The target is a winged helix-turn-helix transcriptional regulator from Corynebacterium.

Target sequence: MIKPVQLVVPHVDHNTSTEQAHEADNHGAPAGFSWDPFSRNCLSRDLFDTIGDKWAMLILLSIEDGPLRNGEIRDRVQGISPKMLNQRLGVLVEDGLVTRTSHHTVPPRVDYELTELGESVIEPVKGVYEWTISHMHKVMAFREQTPKAS

Starting minibinder: MKEKLLKIGKKIIDRLADKGKLPEDDKELAYIGLKGFVKLKTKKERKEFIKEMKKYSYYPDDFIDIEDDDDVNFGDVALKALKEVDKYIKENQ

Predicted structure:
């Protein structure tokens, strides 16, 4: 028995279109790979983590209707620390969801605005926001029925 | 007069920008703010200018020591410089 041979399954099969469907679902991932935020080693998890962060969601919603200065964002996103706001804005800009535009006027101005990519994520983010508002009463009712630890 | 005010403000901007590793564009924005501020004629104009610059600062109140914080932006650096220049103006009236 001499079978150390790795059998490479033929990928070209005239009887199946699985290879075409698989490639169509690739969304620009490297060959033979898929974006999968369930995998802790996949880079798509970084984007998922960014969007799943409450501060990032609130920042994105705060500038949904147009450009804001960082102080205006801070005022709308109550409770965010200056450090957290700076960090989250940096990630959003780095990921291409937000653009930072400087204007050399007097006084100078810097605005944060959604990119086209950033606008595309508003619907799912707003969905999370609205779901929370619509269902908080159910969560509170359940909390009242649950025996409290004392 | 104005040259002395610019010197005071630029010294602060350069120090804080180096400490916080401020990008060159942000440093230039801070200089633009300083140059505009020193041209103001009245105390009321200076107060309104500072109020507007606070909108760009992560630390709009003076009690925060931003000199030890490496998470500063142009608004933090400019605001600190403007407040020190304003203090100098008040002390030499």
């Amino acid at each position: 028995m001499i079978k150390p041979v790795q059998l490479v399954v033929p990928h070209v099969d005239h009887n199946t279109s699985t290879e075409q469907a698989h490639e169509a679902d690739n969304h620009g991932a490297p060959a033979g790979f898929s974006w999968d935020p369930f995998s802790r080693n996949c880079l798509s998890r970084d984007l998922f983590d960014t969007i799943g962060d409450k501060w990032a969601m609130l920042i994105l919603l705060s500038i949904e209707d147009g450009p804001l200065r960082n102080g205006e964002i801070r005022d709308r996103v109550q409770g965010i620390s200056p450090k957290m706001l700076n960090q989250r804005l940096g990630v959003l800009v780095e990921d291409g969801l937000v653009t930072r535009t400087s204007h050399h006027t007097v006084p100078p101005r810097v605005d944060y605005e959604l990119t086209e990519l950033g606008e595309s994520v508003i619907e799912p983010v707003k969905g999370v926001y609205e779901w929370t508002i619509s269902h908080m009463h159910k969560v509170m009712a359940f909390r009242e029925q649950t025996p409290k630890a004392s | 007069m104005k040259e002395k005010l610019l010197k005071i403000g630029k010294k602060i901007i350069d120090r804080l920008a180096d400490k916080g590793k401020l990008p060159e564009d942000d440093k230039e924005l801070a200089y633009i703010g300083l140059k505009g501020f020193v041209k103001l004629k009245t105390k009321k104009e200076r107060k309104e200018f500072i109020k507007e610059m606070k909108k760009y600062s992560y630390y709009p109140d003076d009690f925060i020591d931003i000199e030890d914080d490496d998470d500063v932006n142009f608004g933090d650096v400019a605001l600190k410089a403007l407040k020190e220049v304003d203090k100098y103006i008040k002390e030499n009236q």

All structures and effects described here are computed predictions, and none rests on a binding measurement.

## Trial 1

L29->F is expected to hurt severely, so the starting sequence remains the working design. In the binder's second helix, L29 rests against target S102, H104 and P108. With phenylalanine, no reliable complex emerges, suggesting that the ring is too bulky for this space.

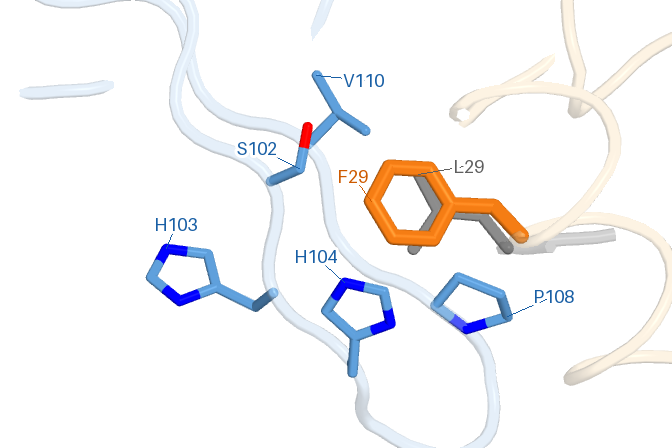
L29->F near target S102, H104 and P108, with the old side chain gray, the new one orange and target residues blue. These views use one predicted model apiece and draw its polar contacts as dashes; the text counts only contacts that most of the models share.

## Trial 2

D70->E/F74->W is predicted to stabilize the complex and becomes the working design. Binder loop position 70 has no lasting target contact either way. In helix 4, tryptophan covers target P108 and V110 as phenylalanine did, and binder P60 now meets target R74. The larger ring plausibly buries more nonpolar surface, although the edits are not tested separately.

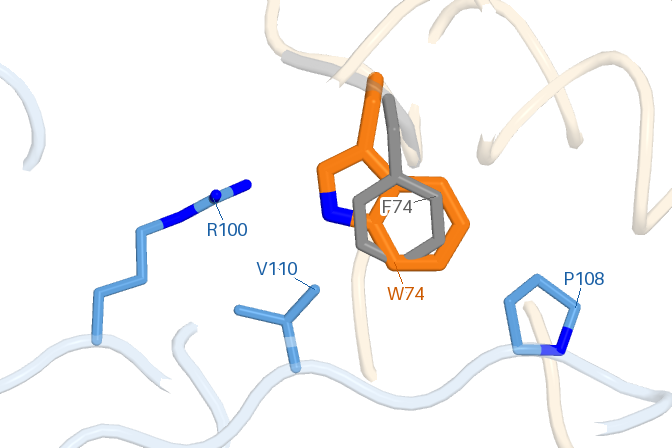
F74->W beside target R100, P108 and V110.

## Trial 3

For E52->K/S57->D, the predicted effect is negative, and both are discarded. Lysine in helix 3 loses the glutamate's salt bridge to target R69 and its packing on P107. Aspartate in the following loop gives up a backbone hydrogen bond to target R74. Reversing the charge beside an arginine is a likely cost, but either edit may contribute.

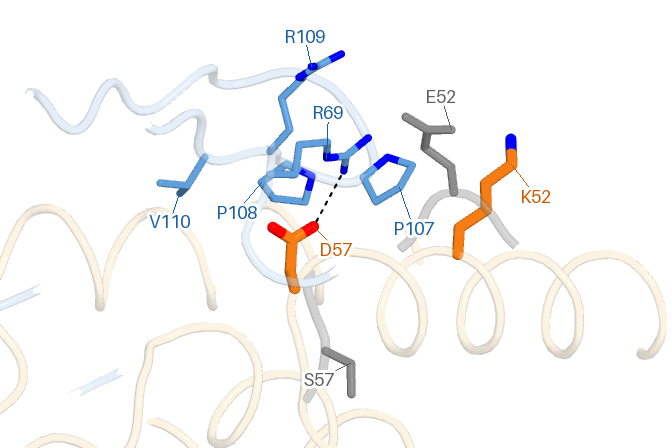
E52->K/S57->D with target R69 and P107 to V110.

## Trial 4

I32->V/F49->M is predicted to destabilize the complex greatly and is dropped. The replacements keep the same target partners: H104 and P108 for position 32 in helix 2, V106 and P107 for position 49 in helix 3. However, binder M53 loses target P108, while binder S57 and P60 lose target R74. Smaller or more flexible side chains may seat the binder less well.

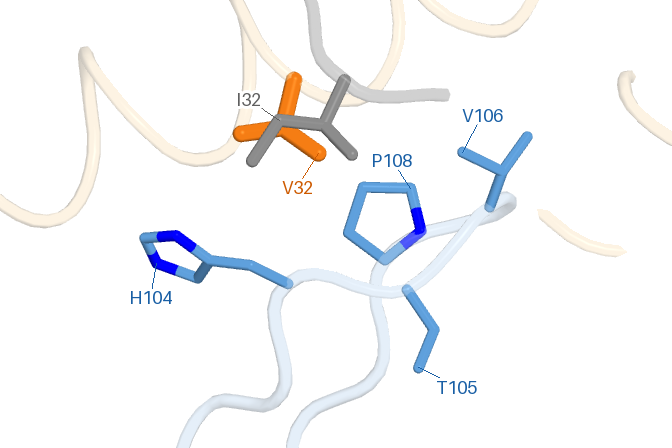
I32->V among target H104, V106 and P108.

## Trial 5

Y59->V/P60->D is expected to hurt and is not kept. These binder loop residues lie against target P82 and R74, respectively, and neither replacement holds a contact. Binder Y58 gains a hydrogen bond to target N70, but binder S57 loses its bond to R74. The loop may depend on the tyrosine's reach, the proline's rigidity or both.

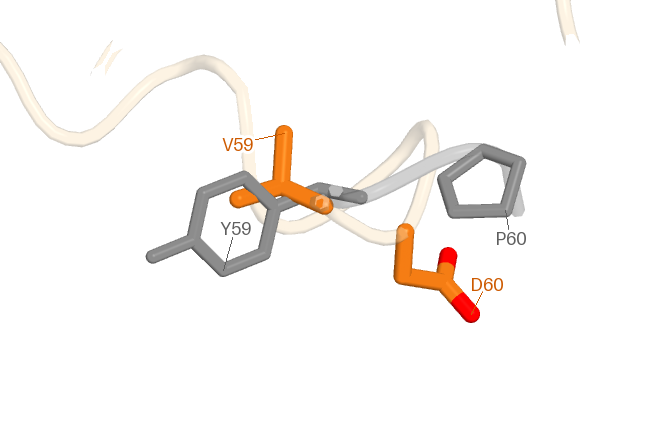
Y59->V/P60->D, with the old binder overlaid on the new pose and no target residue near enough to draw.

## Trial 6

F49->H has a strongly negative predicted effect and is rejected. Phenylalanine covers target V106 and P107, whereas the histidine variant has no dependable binding mode. This nonpolar loop surface probably needs a large hydrophobic partner, which a smaller, polar ring cannot supply.

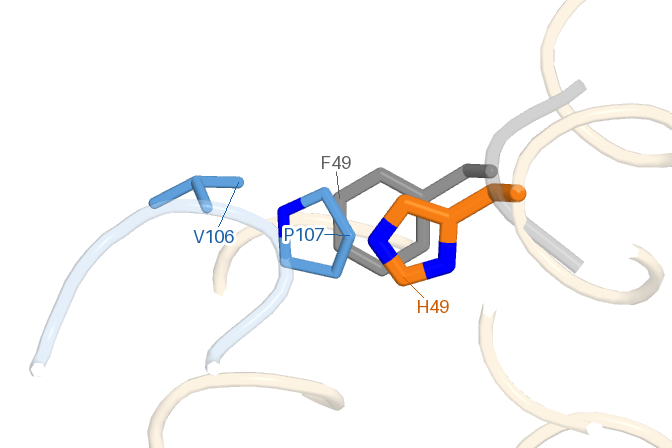
F49->H next to target V106 and P107.

## Trial 7

L29->F, now made in the design carrying E70 and W74, is again expected to hurt badly. Leucine here touches target S102 and P108, and phenylalanine once more leaves the binder's placement uncertain. The repeat supports a tight steric limit, and leucine stays.

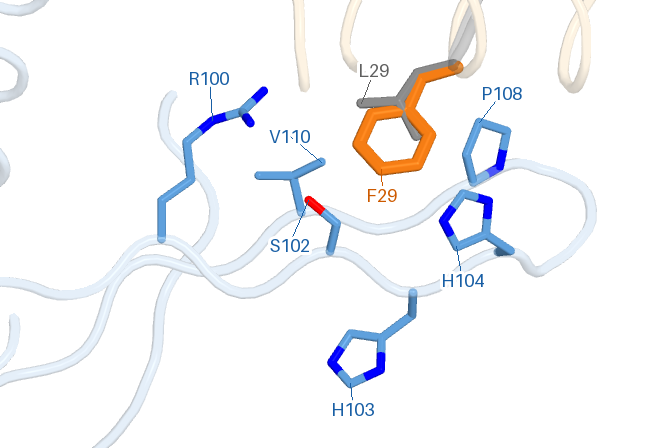
L29->F with target R100, S102, H104, P108 and V110.

## Trial 8

With G36->W/W74->Q, a large destabilization is predicted, and neither edit is retained. Binder G36, in helix 2, only grazes target V106, while W74 covers target P108 and V110. The variant cannot be placed reliably. Crowding at 36 and loss of hydrophobic cover at 74 are both plausible causes.

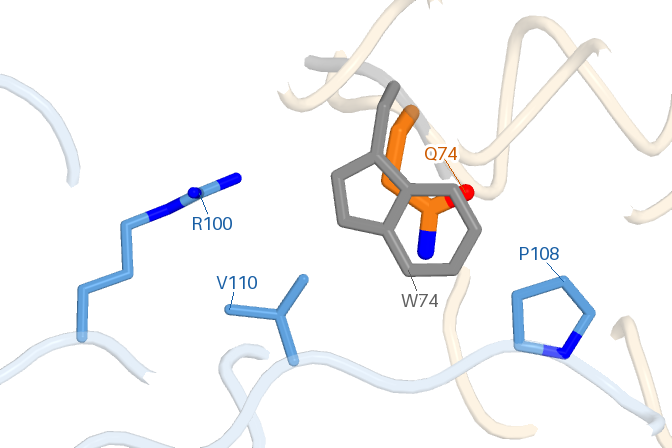
W74->Q facing target R100, P108 and V110.

## Trial 9

E52->F/Y56->M is expected to hurt considerably and is set aside. Phenylalanine still touches target P107 but cannot form the salt bridge to R69. In the same helix, methionine retains packing on R69 while losing the tyrosine's hydrogen bonds to target R69 and N70 and its contacts with R109 and V110. Binder K55 also disengages from target R69 and G71, suggesting that this whole stretch loosens.

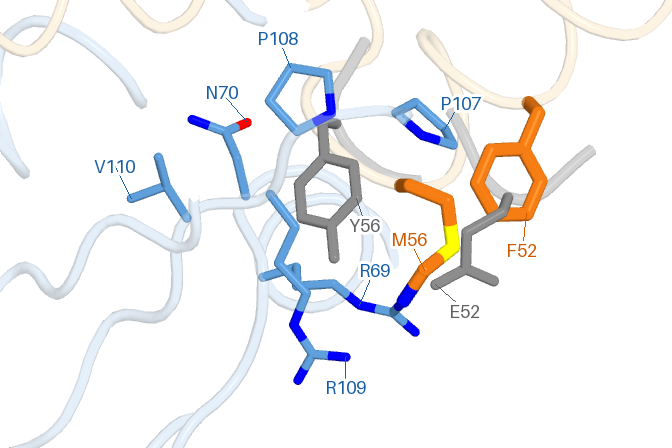
E52->F/Y56->M around target R69, N70, P107, R109 and V110.

## Trial 10

The predicted effect of L29->P/Y56->L is severely negative, so the working design stands. No credible complex remains to replace the contacts of L29 with target S102 and P108, or of Y56 around target R69 and V110. Proline could disrupt helix 2, which leaves the role of leucine at 56 unclear.

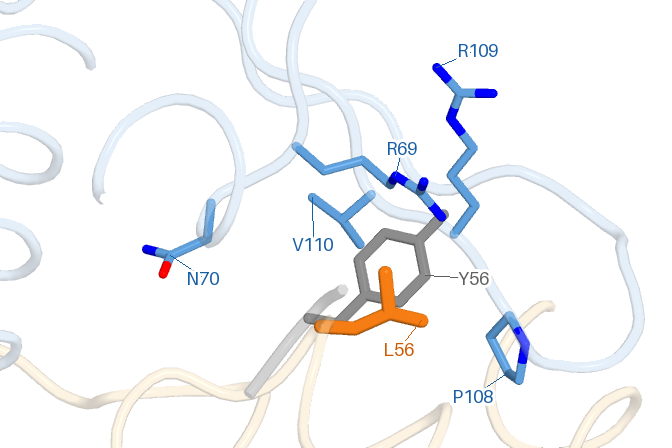
Y56->L near target R69, N70, R109 and V110.

## Trial 11

D26->G/F49->A is predicted to destabilize the complex sharply and is abandoned. Glycine removes the salt bridge from helix 2 to target R100, and alanine removes the ring covering target V106 and P107. The binder has no well-defined position afterwards. Since histidine at 49 alone is so damaging, the aspartate's importance cannot be judged.

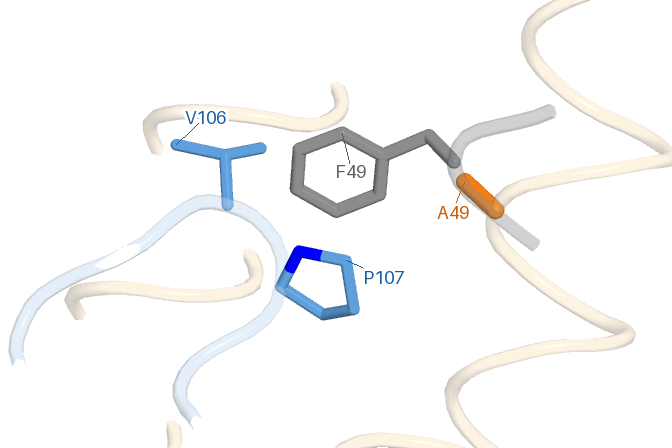
F49->A opposite target V106 and P107.

## Trial 12

Y58->S/D71->S is expected to help, and both loop edits enter the working design. Tyrosine spans target N70, P82, L85 and N86; serine keeps the P82 contact and hydrogen-bonds to N86. The backbone bond to target R74 passes from binder position 58 to Y59. Binder S71 touches target K83 as the aspartate did. Small polar residues may fit better against this target helix, even though binder M53 and Y56 each lose a contact.

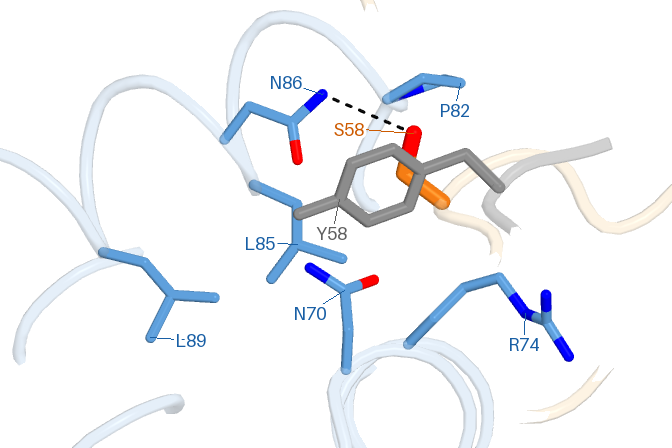
Y58->S among target N70, R74, P82, L85 and N86.

## Trial 13

E52->D/K54->R is predicted to make little difference and is not adopted. The shorter acid preserves the salt bridge to target R69 but leaves P107, and position 54 only skims target R74 either way. Binder F49 loses target V106, while binder S71 gains a hydrogen bond to target N86. Together with trials 3 and 9, this suggests that charge matters more than length at 52.

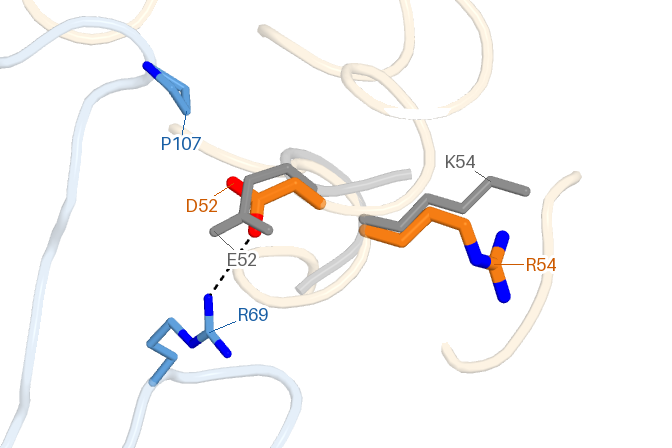
E52->D/K54->R with target R69 and P107.

## Trial 14

Y56->S is predicted to stabilize the complex and is carried forward. By this stage the tyrosine packs against target R69, R109 and V110 without its earlier hydrogen bonds. Serine makes only glancing contacts, but binder S57 gains a backbone-to-backbone hydrogen bond with target G71, and binder W74 reaches target R109. A small residue may let its neighbors settle closer. Methionine and leucine would free less room, although both were tried alongside other edits in an earlier design.

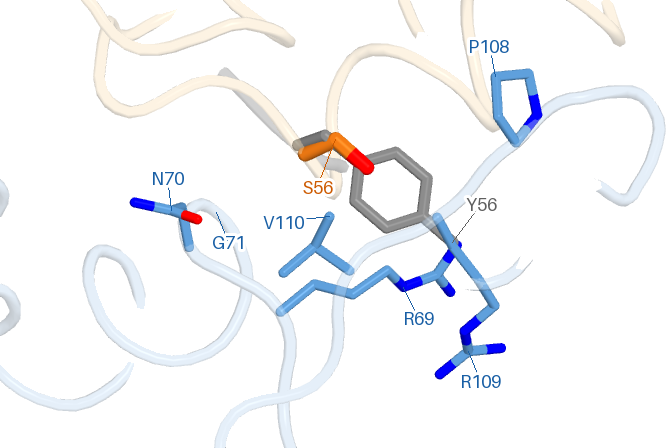
Y56->S surrounded by target R69, N70, G71, R109 and V110.

## Trial 15

S58->K/N73->T has a negative predicted effect and is left out. Both original loop residues hydrogen-bond to target N86, and both bonds disappear. Lysine instead packs against target P82 and N86 and forms a backbone bond to N70, while threonine hardly reaches the target. Binder E52 and S71 also lose packing contacts. N86 appears to prefer short hydrogen-bonding partners.

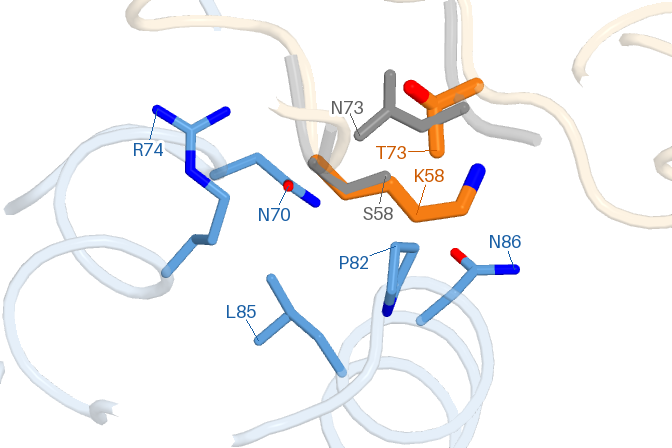
S58->K/N73->T near target N70, P82 and N86.

## Trial 16

K39->E/K54->H is expected to be roughly neutral, and the working design is unchanged. Position 39 in helix 2 has no persistent target contact, and position 54 only brushes target G71 and R74 before and after. Binder N73 gains a hydrogen bond to target N70 without evident benefit. Both edited sites seem peripheral.

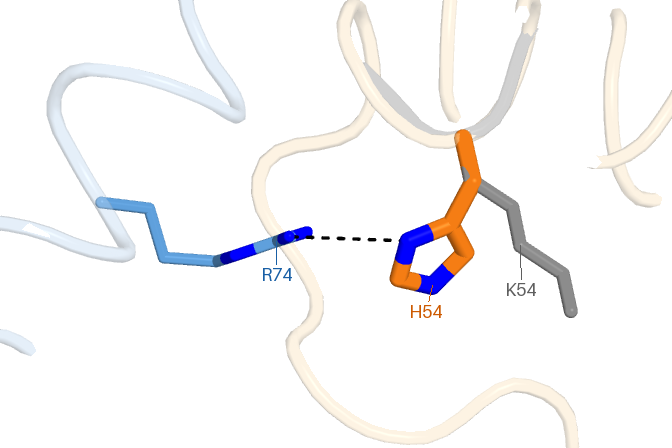
K54->H beside target R74.

## Trial 17

For S57->G, the predicted effect is negligible, and serine is retained. Glycine makes the same hydrogen bonds to target G71 and R74, although binder N73 loses its bond to target N86. Position 57 bonds through its backbone, which probably makes the serine side chain dispensable.

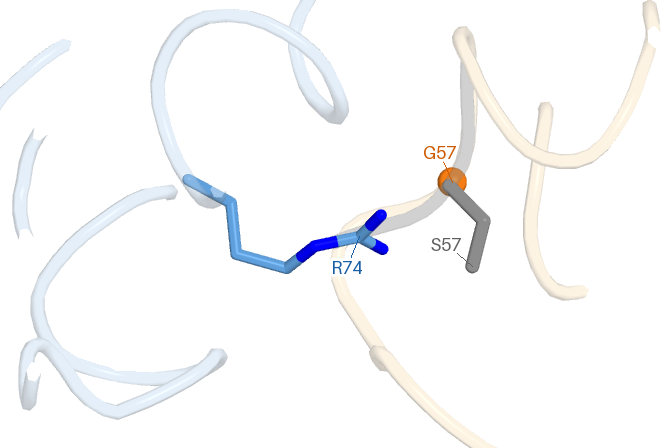
S57->G next to target R74.

## Trial 18

G33->A/I50->F is expected neither to help nor to hurt appreciably, and is not taken up. Alanine in helix 2 turns a marginal touch on target P108 into packing, and binder L29 also meets P108. Position 50 in helix 3 stays out of steady contact. The added packing does not explain why the outcome is unchanged.

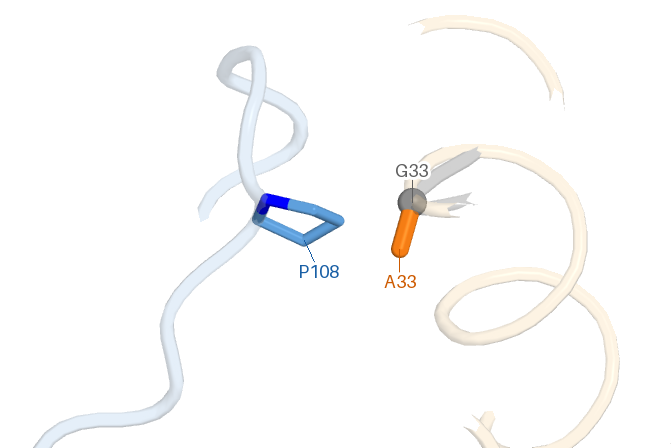
G33->A beside target P108.

## Final design

The best design is that of trial 14, carrying Y56->S/Y58->S/D70->E/D71->S/F74->W. It is predicted to form a well-defined complex, much more stable than the starting one.

Final sequence: MKEKLLKIGKKIIDRLADKGKLPEDDKELAYIGLKGFVKLKTKKERKEFIKEMKKSSSYPDDFIDIEDDESVNWGDVALKALKEVDKYIKENQ

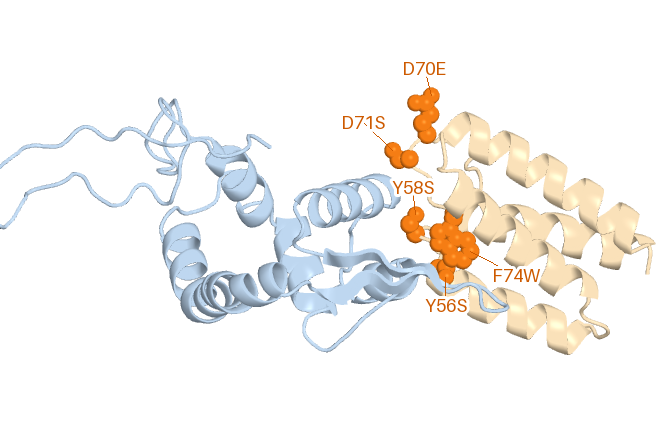
The final complex, with the target pale blue, the binder pale orange and side chains that differ from the start as orange spheres.

The predictions favor hydrophobic cover for the target's H104 to V110 stretch, supplied by binder L29, I32, F49, M53 and W74. Fit appears specific: leucine rather than phenylalanine at 29, phenylalanine at 49 and a large aromatic at 74. An acid at binder 52 is favored opposite target R69, and binder D26 pairs with target R100, although its contribution is not isolated.

Elsewhere, the predictions favor small residues at binder 56 to 58, with the backbone of 57 bonding to target G71 and R74. Binder S58, S71 and N73 offer short polar partners around target N86, and binder Y59 covers target P82. Changes to avoid are added bulk or proline at 29, small or polar residues at 49, and probably removing the acid at 52, the aromatic at 74 or the Y59–P60 pair.